The target was a naphthalene 1,2-dioxygenase/anthranilate 1,2-dioxygenase ferredoxin subunit from Alcaligenaceae: MTPPDDWREACLSNDLPEAGTLAVTLDEQVFCLYRVEGATYATADRCSHGRGSLSEGILEAHTIECPFHQGCFDIRTGAPTALPCNRPVKTYATREADGVVWLNTSPRDVAGQP

The starting binder was a 121-residue nanobody: QVQLQESGGGLVQAGGSLRLSCAASRSNIRIFRRNWYRQPPGMQRELVATILSNGYTTYADSVKGRFTISRDRARNTVYLQMNSLKPEDTGVYYCNALTYDSDFRISDDYWGQGTQVTVSS

This is the structural model for those sequences.
């Protein structure tokens, strides 16, 4: 059996260091990958508040701040963590095995949804 | 089964260029990661370049800026364009293709026979 079709190779593990971010493109859609405390995470790369790229922002613990301080998000849930932005970003499941980070292109539910 | 066939190796003077090709046989096997390795004389095989199924590429530091991996999906062929060649690039170049199982682990890997690249000083 092979990986399910919605799971896609995203990047090599060595290209995503601890506390790092990386933008990857799958089917013309751009995602931001993160590594925090050994675990991998993924969100949409575009900040929900504007044109900013989250991969160009600042990652502190599980919080990604987009460039120009236009929004901060929890990378685990996509929930905004500081004003001015109150709209979440989409998150995506990740898996890491045999030196590759995989991404599920079907977005996870936003925090607080049933 | 997947069969891989390398071509394009040869003798070239330092500063020159070569383009290697790796054709994969037609099969029902889904292939994900494609790699180029090289084995310098008397040394262990080393990874040179990787291309993932999404087109993401990465390179060994020793070849960054000089080598480019690319893919033609219609021909099931991966290429390695090698520019500004140096004597230390001499070796047997192998292409490699990987499959994965449902746990995202490498389930099979396939190797070509290798093609010799010799860079004279």

The site ran from the target's N-terminal loop along a strand (W7 to L12) to helical D15, and took in nearby strands and the D98 loop. The binder's CDR1 lay by the N-terminal end, CDR2 followed the strand, and CDR3 covered target P3, W102 and D98. Numbering is sequential along each chain, not an antibody scheme.

Every structure and binding outcome here was computed, not measured. Each mutant was built on the best design so far and compared with it, and mutations were dropped unless noted as kept.

## Mutant 1: F32R

Binder F32, in CDR1, rested against target P3, E9 and W102. F32R versus the best design so far was a predicted tie. Arginine still touched E9 and W102 and hydrogen-bonded to the backbone of target P3 and W7, while binder R33 lost its bond to the target D98 backbone. Gains and losses probably cancelled.

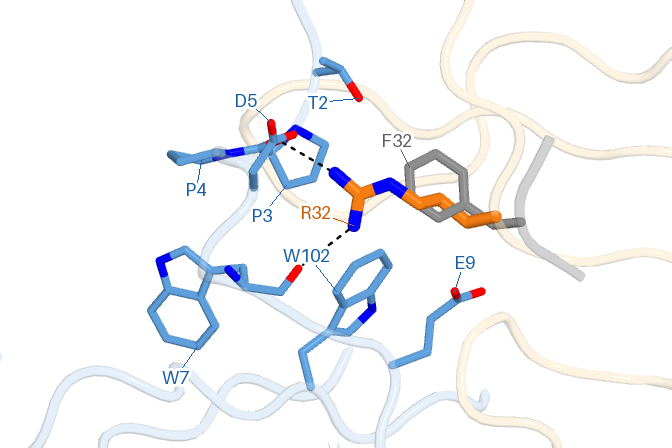
F32R near target P3, W7, E9 and W102, with the old side chain gray, the new one orange and target residues blue. Throughout, dashed lines are the polar contacts of just the one model drawn; the text follows the consensus of the predictions, so the two can differ.

## Mutant 2: T58E

Binder T58, in CDR2, leaned on target L12. With T58E, the predicted interaction was severely undermined. No reliable pose emerged, but a long, charged side chain plausibly fitted badly between the target's hydrophobic L12 and acidic D15.

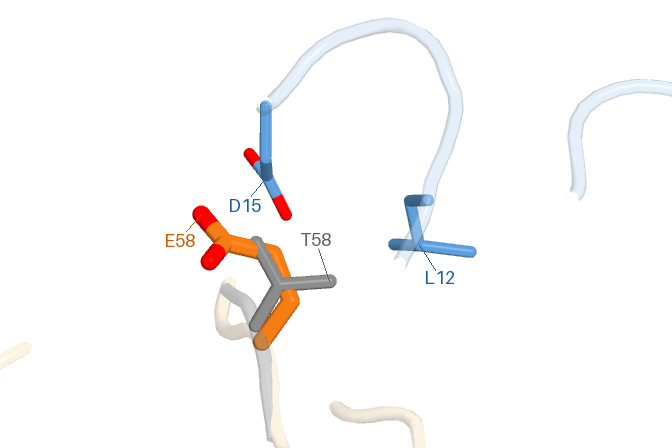
T58E beside target L12 and D15.

## Mutant 3: S53K

Binder S53, in CDR2, hydrogen-bonded to target E9 through both backbone and side chain. When it became lysine, predicted binding stayed about level. The backbone bond survived, but no salt bridge replaced the hydroxyl's bond. Contacts shifted elsewhere too, with binder Y100 losing its bond to E9 and binder T58 gaining one to target D15. The serine hydroxyl seemed dispensable.

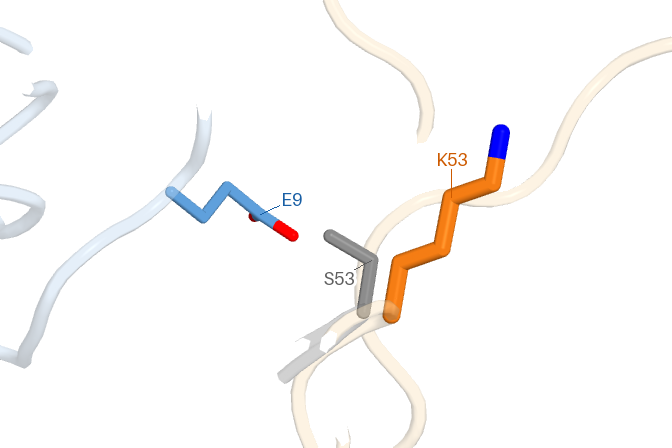
S53K beside target E9.

## Mutant 4: Y100L

Binder Y100, in CDR3, lay against target P3 and W102 and hydrogen-bonded to target E9. Y100L versus the best design so far gave the latter a large predicted advantage. The mutant had no dependable pose. Leucine lacks the ring and hydroxyl, which may have mattered in this background.

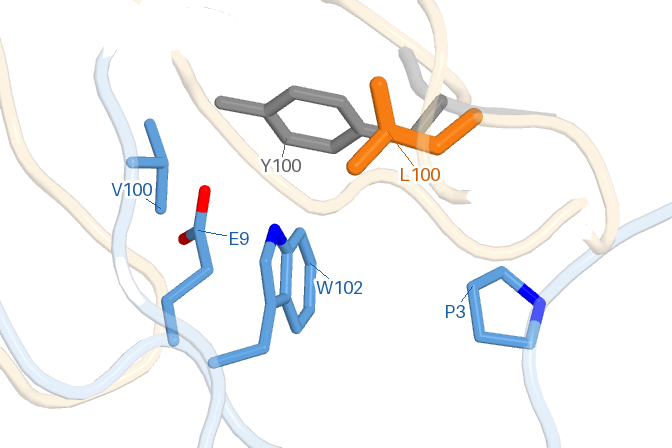
Y100L among target P3, E9, V100 and W102.

## Mutant 5: Y100I

The same binder tyrosine, touching target P3, W102 and E9, next became the beta-branched isoleucine. With Y100I, the modelled interaction was badly weakened. Again no convincing pose appeared, suggesting that this version of the binder could not readily spare the tyrosine's contacts.

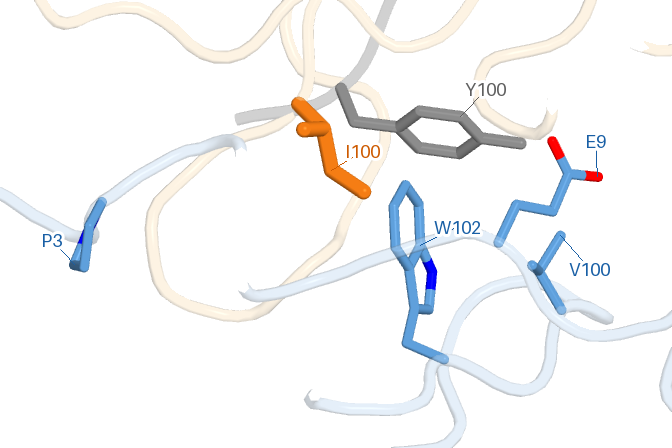
Y100I among target P3, E9, V100 and W102.

## Mutant 6: L52I

Binder L52, in CDR2, sat against target E9 and C11. When it became isoleucine, predicted binding fell sharply, and the binder could not be placed with confidence. These residues are isomers, so shape was the likely problem: branching next to the backbone may not suit a close fit against the target strand.

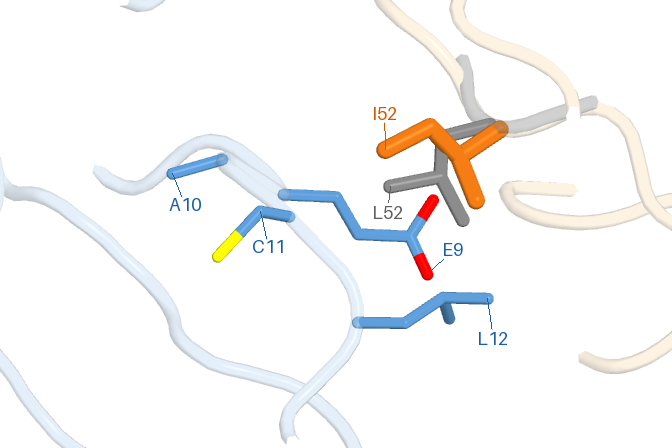
L52I along target E9, A10, C11 and L12.

## Mutant 7: R33D+Y56K

Binder R33, in CDR1, hydrogen-bonded to the target D98 backbone. Binder Y56, in CDR2, covered target C11, D15 and L22 and hydrogen-bonded to D15. Against R33D+Y56K, the best design so far held a large predicted advantage. No trustworthy pose resulted. Either an acid facing an acidic surface or the loss of the ring could have been responsible.

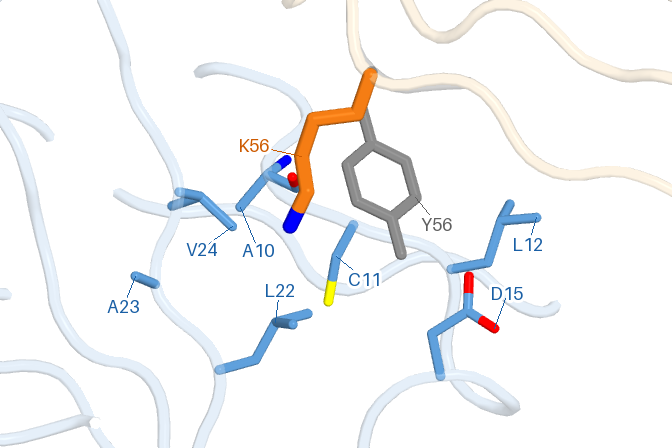
Y56K, overlaid on the earlier design's pose, near target C11, D15, L22 and V24.

## Mutant 8: N54S+D101T

Binder N54, in CDR2, hydrogen-bonded to the backbone of target E9 and A10 and touched target L26. Binder D101, in CDR3, only grazed target M1 to P3. With N54S+D101T, the predicted interaction was reinforced, and both were kept.

Serine retained just the bond to the E9 backbone, and threonine remained peripheral. Binder Y100 now also packed against E9, though binder T50 left target L12 and binder R73 approached the like-charged target R8. The contacts did not clearly explain the gain, and this mutant could not apportion it.

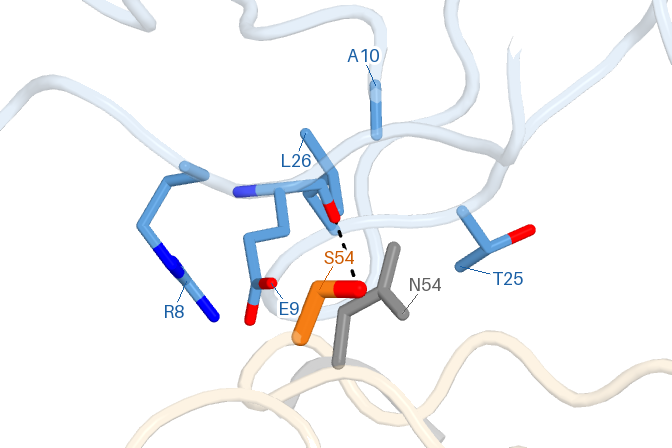
N54S near target R8, E9, A10 and L26.

## Mutant 9: Y100I

In the new background, binder Y100 packed against target P3, E9 and W102 and still hydrogen-bonded to E9. When it became isoleucine this time, predicted binding went up, and Y100I was kept.

Isoleucine held on to P3 and W102. Binder R33 gained contact with target E9 and V100, binder L52 also reached V100, and binder R73 moved away from target R8. The smaller side chain may have let its neighbours close in. Since the same mutation had fared so badly before N54S+D101T, its effect apparently depended on context.

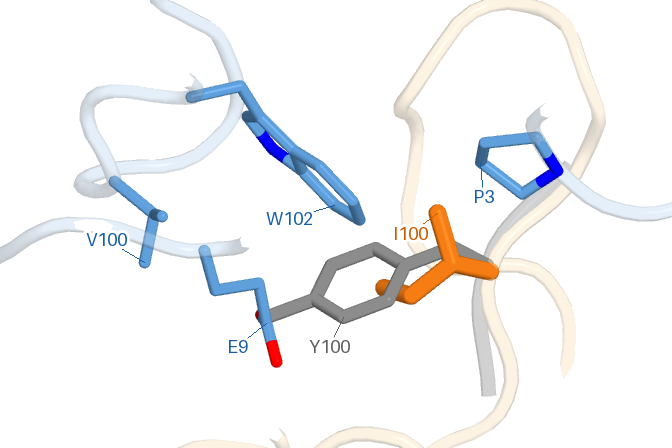
Y100I among target P3, E9, V100 and W102.

## Mutant 10: I29V

Binder I29, in CDR1, had no consistent contact with the target. I29V versus the best design so far went to the latter in predicted binding. Valine made no lasting contact either, so the interface offered no explanation. Perhaps isoleucine helped support the loop.

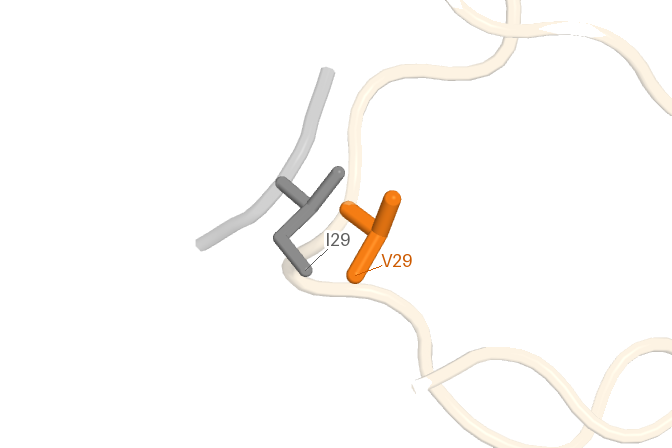
I29V, with no target residue close enough to be drawn.

## Mutant 11: T58S

Binder T58 was still resting on target L12. With T58S, the modelled interaction was strengthened, and the mutation was kept. Serine stayed against L12 and added a hydrogen bond to target D15, although binder R33 packed less against target E9. Removing the methyl probably let the hydroxyl turn toward the carboxylate.

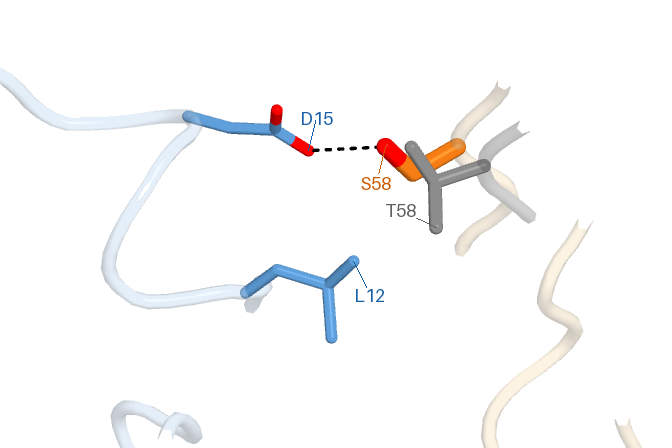
T58S beside target L12 and D15.

## Mutant 12: L98H

Binder L98, in CDR3, made no sustained contact with the target. When it became histidine, predicted binding stayed put. Histidine did not engage the target either, which probably explained the tolerance.

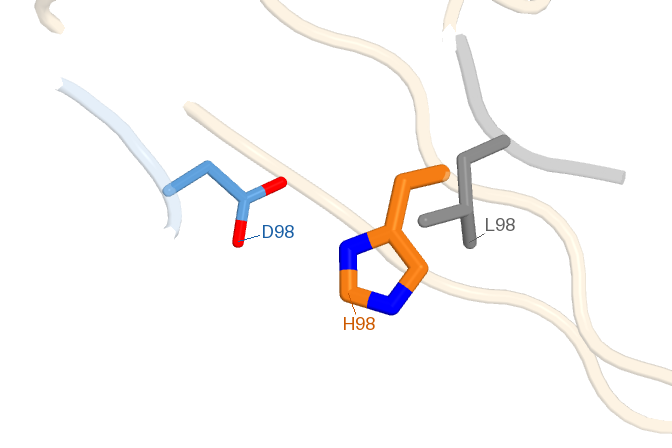
Binder L98H near target D98.

## Mutant 13: S58K

Binder S58 touched target L12 and hydrogen-bonded to target D15. S58K versus the best design so far favored the latter by a wide predicted margin. Lysine packed against both residues and formed a salt bridge with D15. However, binder R33 lost a salt bridge to target E9 and its contact with target V100, and binder T50 came off L12. Despite small gains elsewhere, accommodating the long side chain seemed to cost more than the charge pair returned.

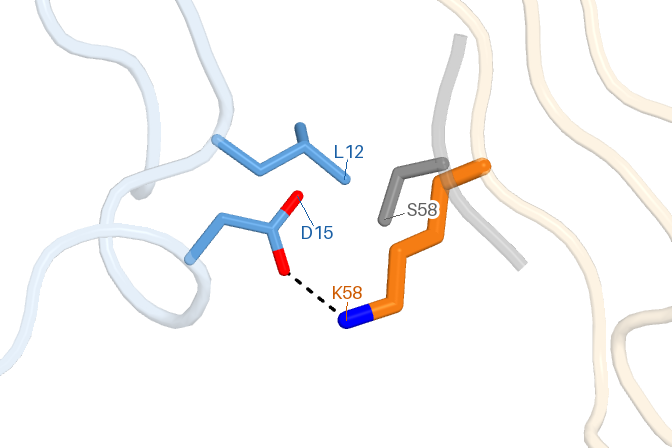
S58K beside target L12 and D15.

## Mutant 14: I100F

Binder I100 sat against target P3 and W102. With I100F, the predicted interaction was undermined. Phenylalanine kept those partners, but binder R33 lost its hold on target E9 and V100, and binder S53 lost its backbone bond to E9. The ring may have crowded its neighbours without offering tyrosine's hydrogen bond in return.

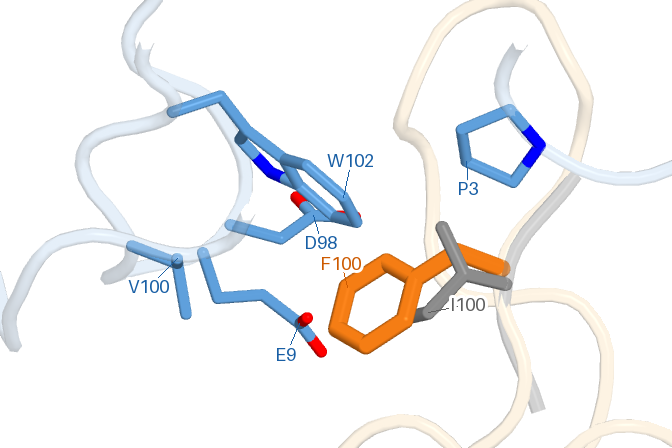
I100F among target P3, E9, D98, V100 and W102.

## Mutant 15: I106W

Binder I106, in CDR3, packed against target D98 and hydrogen-bonded to it through its own backbone. When it became tryptophan, predicted binding dropped steeply. The ring touched D98, but the backbone bond disappeared. So did the salt bridges from binder R30 to target D5 and binder R33 to target E9, and binder F32's contact with target P3. The extra bulk probably disturbed the seating of both CDR3 and CDR1.

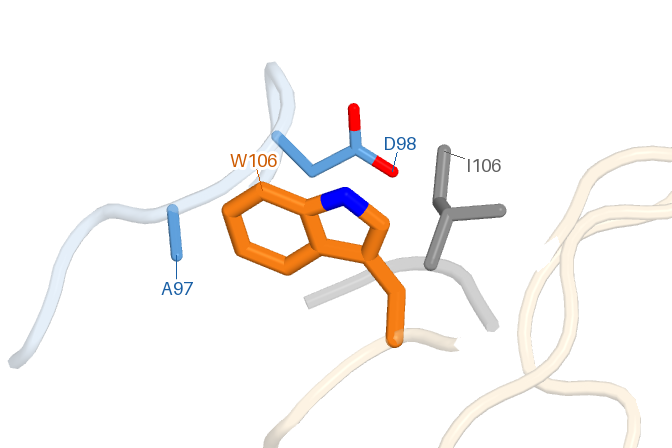
I106W beside target A97 and D98.

## Mutant 16: S58E

Binder S58, lying against target L12 and bonded to target D15, next became glutamate. The comparison gave a large predicted advantage to the best design so far. No credible pose was found. As with lysine, length was a likely problem, here compounded by repulsion from D15.

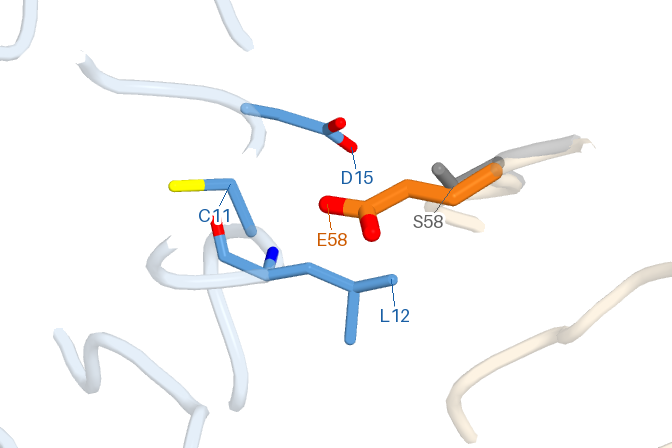
S58E, overlaid on the earlier design's pose, near target C11, L12 and D15.

## Mutant 17: T101D

Binder T101 only brushed target M1 to P3, and T101D restored the starting residue. With this reversion, the predicted interaction was reinforced, and it was kept. Aspartate remained marginal, while binder R33 regained packing against target E9, so any effect was probably indirect. The result suggested that N54S had supplied the gain in mutant 8, although the background had since changed.

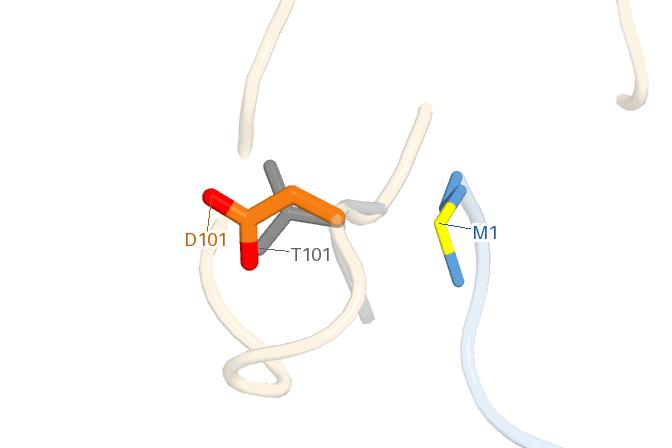
T101D near target M1.

## Mutant 18: Y56F

Binder Y56 now covered target A10, C11, L22 and V24 and hydrogen-bonded to target D15. When it became phenylalanine, predicted binding went down. The ring kept its packing and touched D15 but could no longer bond to it, pointing to a useful role for the hydroxyl.

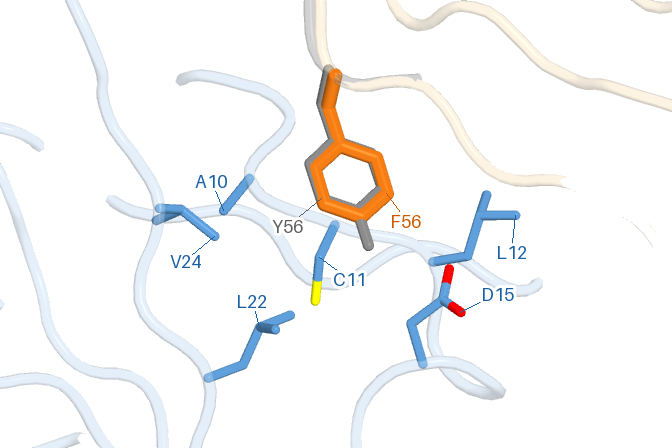
Y56F among target A10, C11, D15, L22 and V24.

## Mutant 19: R30Y+I106Y

Binder R30, in CDR1, formed a salt bridge with target D5, while binder I106 held target D98 through packing and a backbone bond. R30Y+I106Y versus the best design so far left the predicted advantage with the latter.

The pose shifted. Binder Y30 lay against target M1 to P3 and hydrogen-bonded to target E9, but binder Y106 had no stable contact, and binder F32 traded target T2 and P3 for V100. Losing the grip on D5, D98 or both could have caused the decline.

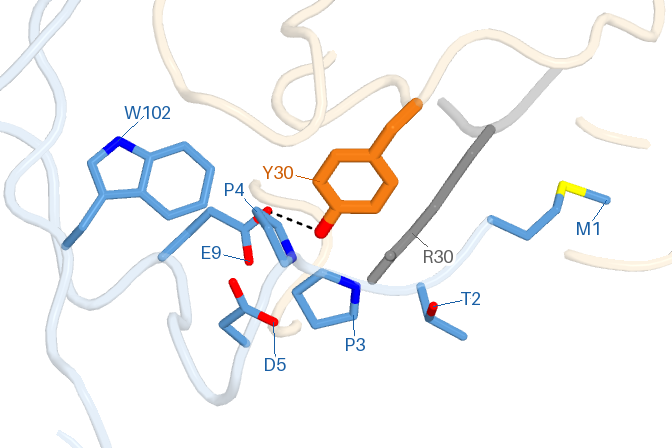
R30Y near target M1, T2, P3, D5 and E9.

## What the predictions favor

The overall best was mutant 17, carrying N54S+T58S+Y100I. It had a confidently modelled interface and far better predicted binding than the start.

Its sequence was: QVQLQESGGGLVQAGGSLRLSCAASRSNIRIFRRNWYRQPPGMQRELVATILSSGYTSYADSVKGRFTISRDRARNTVYLQMNSLKPEDTGVYYCNALTIDSDFRISDDYWGQGTQVTVSS

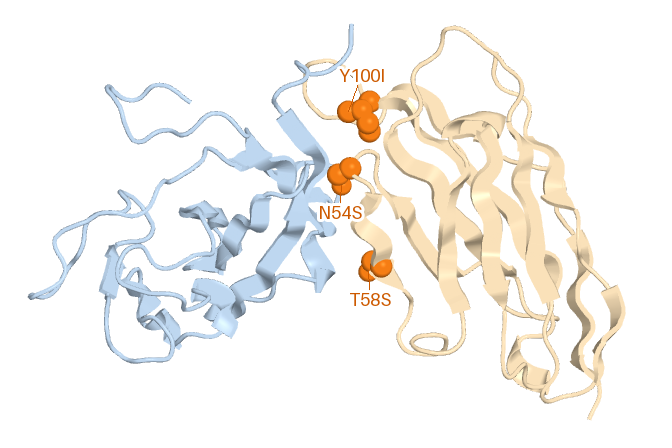
The whole final complex, with the target pale blue, the binder pale orange and side chains that differ from the start as orange spheres.

The predictions favored a binder that met the target's acidic residues with well-placed partners. Target E9 was the hub, engaging binder R33, S53 and S54. Binder R30 paired with target D5, while binder R105 and the I106 backbone held target D98. Target D15 was best served by hydroxyls, from binder Y56 and a small serine at 58.

The nonpolar patches favored closely fitting side chains. Binder L52 lay against target C11, L12 and V100, and the binder Y56 ring covered target L22 and V24. Binder F32, I100 and the never-mutated F104 gathered around target P3 and W102, with isoleucine preferred at 100 only in designs that already carried S54.

In the binder, the predictions argued against long charged residues at 58, even one that formed a salt bridge, and against isoleucine at 52, tryptophan at 106, phenylalanine at 56 or 100, and shortening I29. Arginine at 32, lysine at 53 and histidine at 98 were tolerated but brought no predicted gain.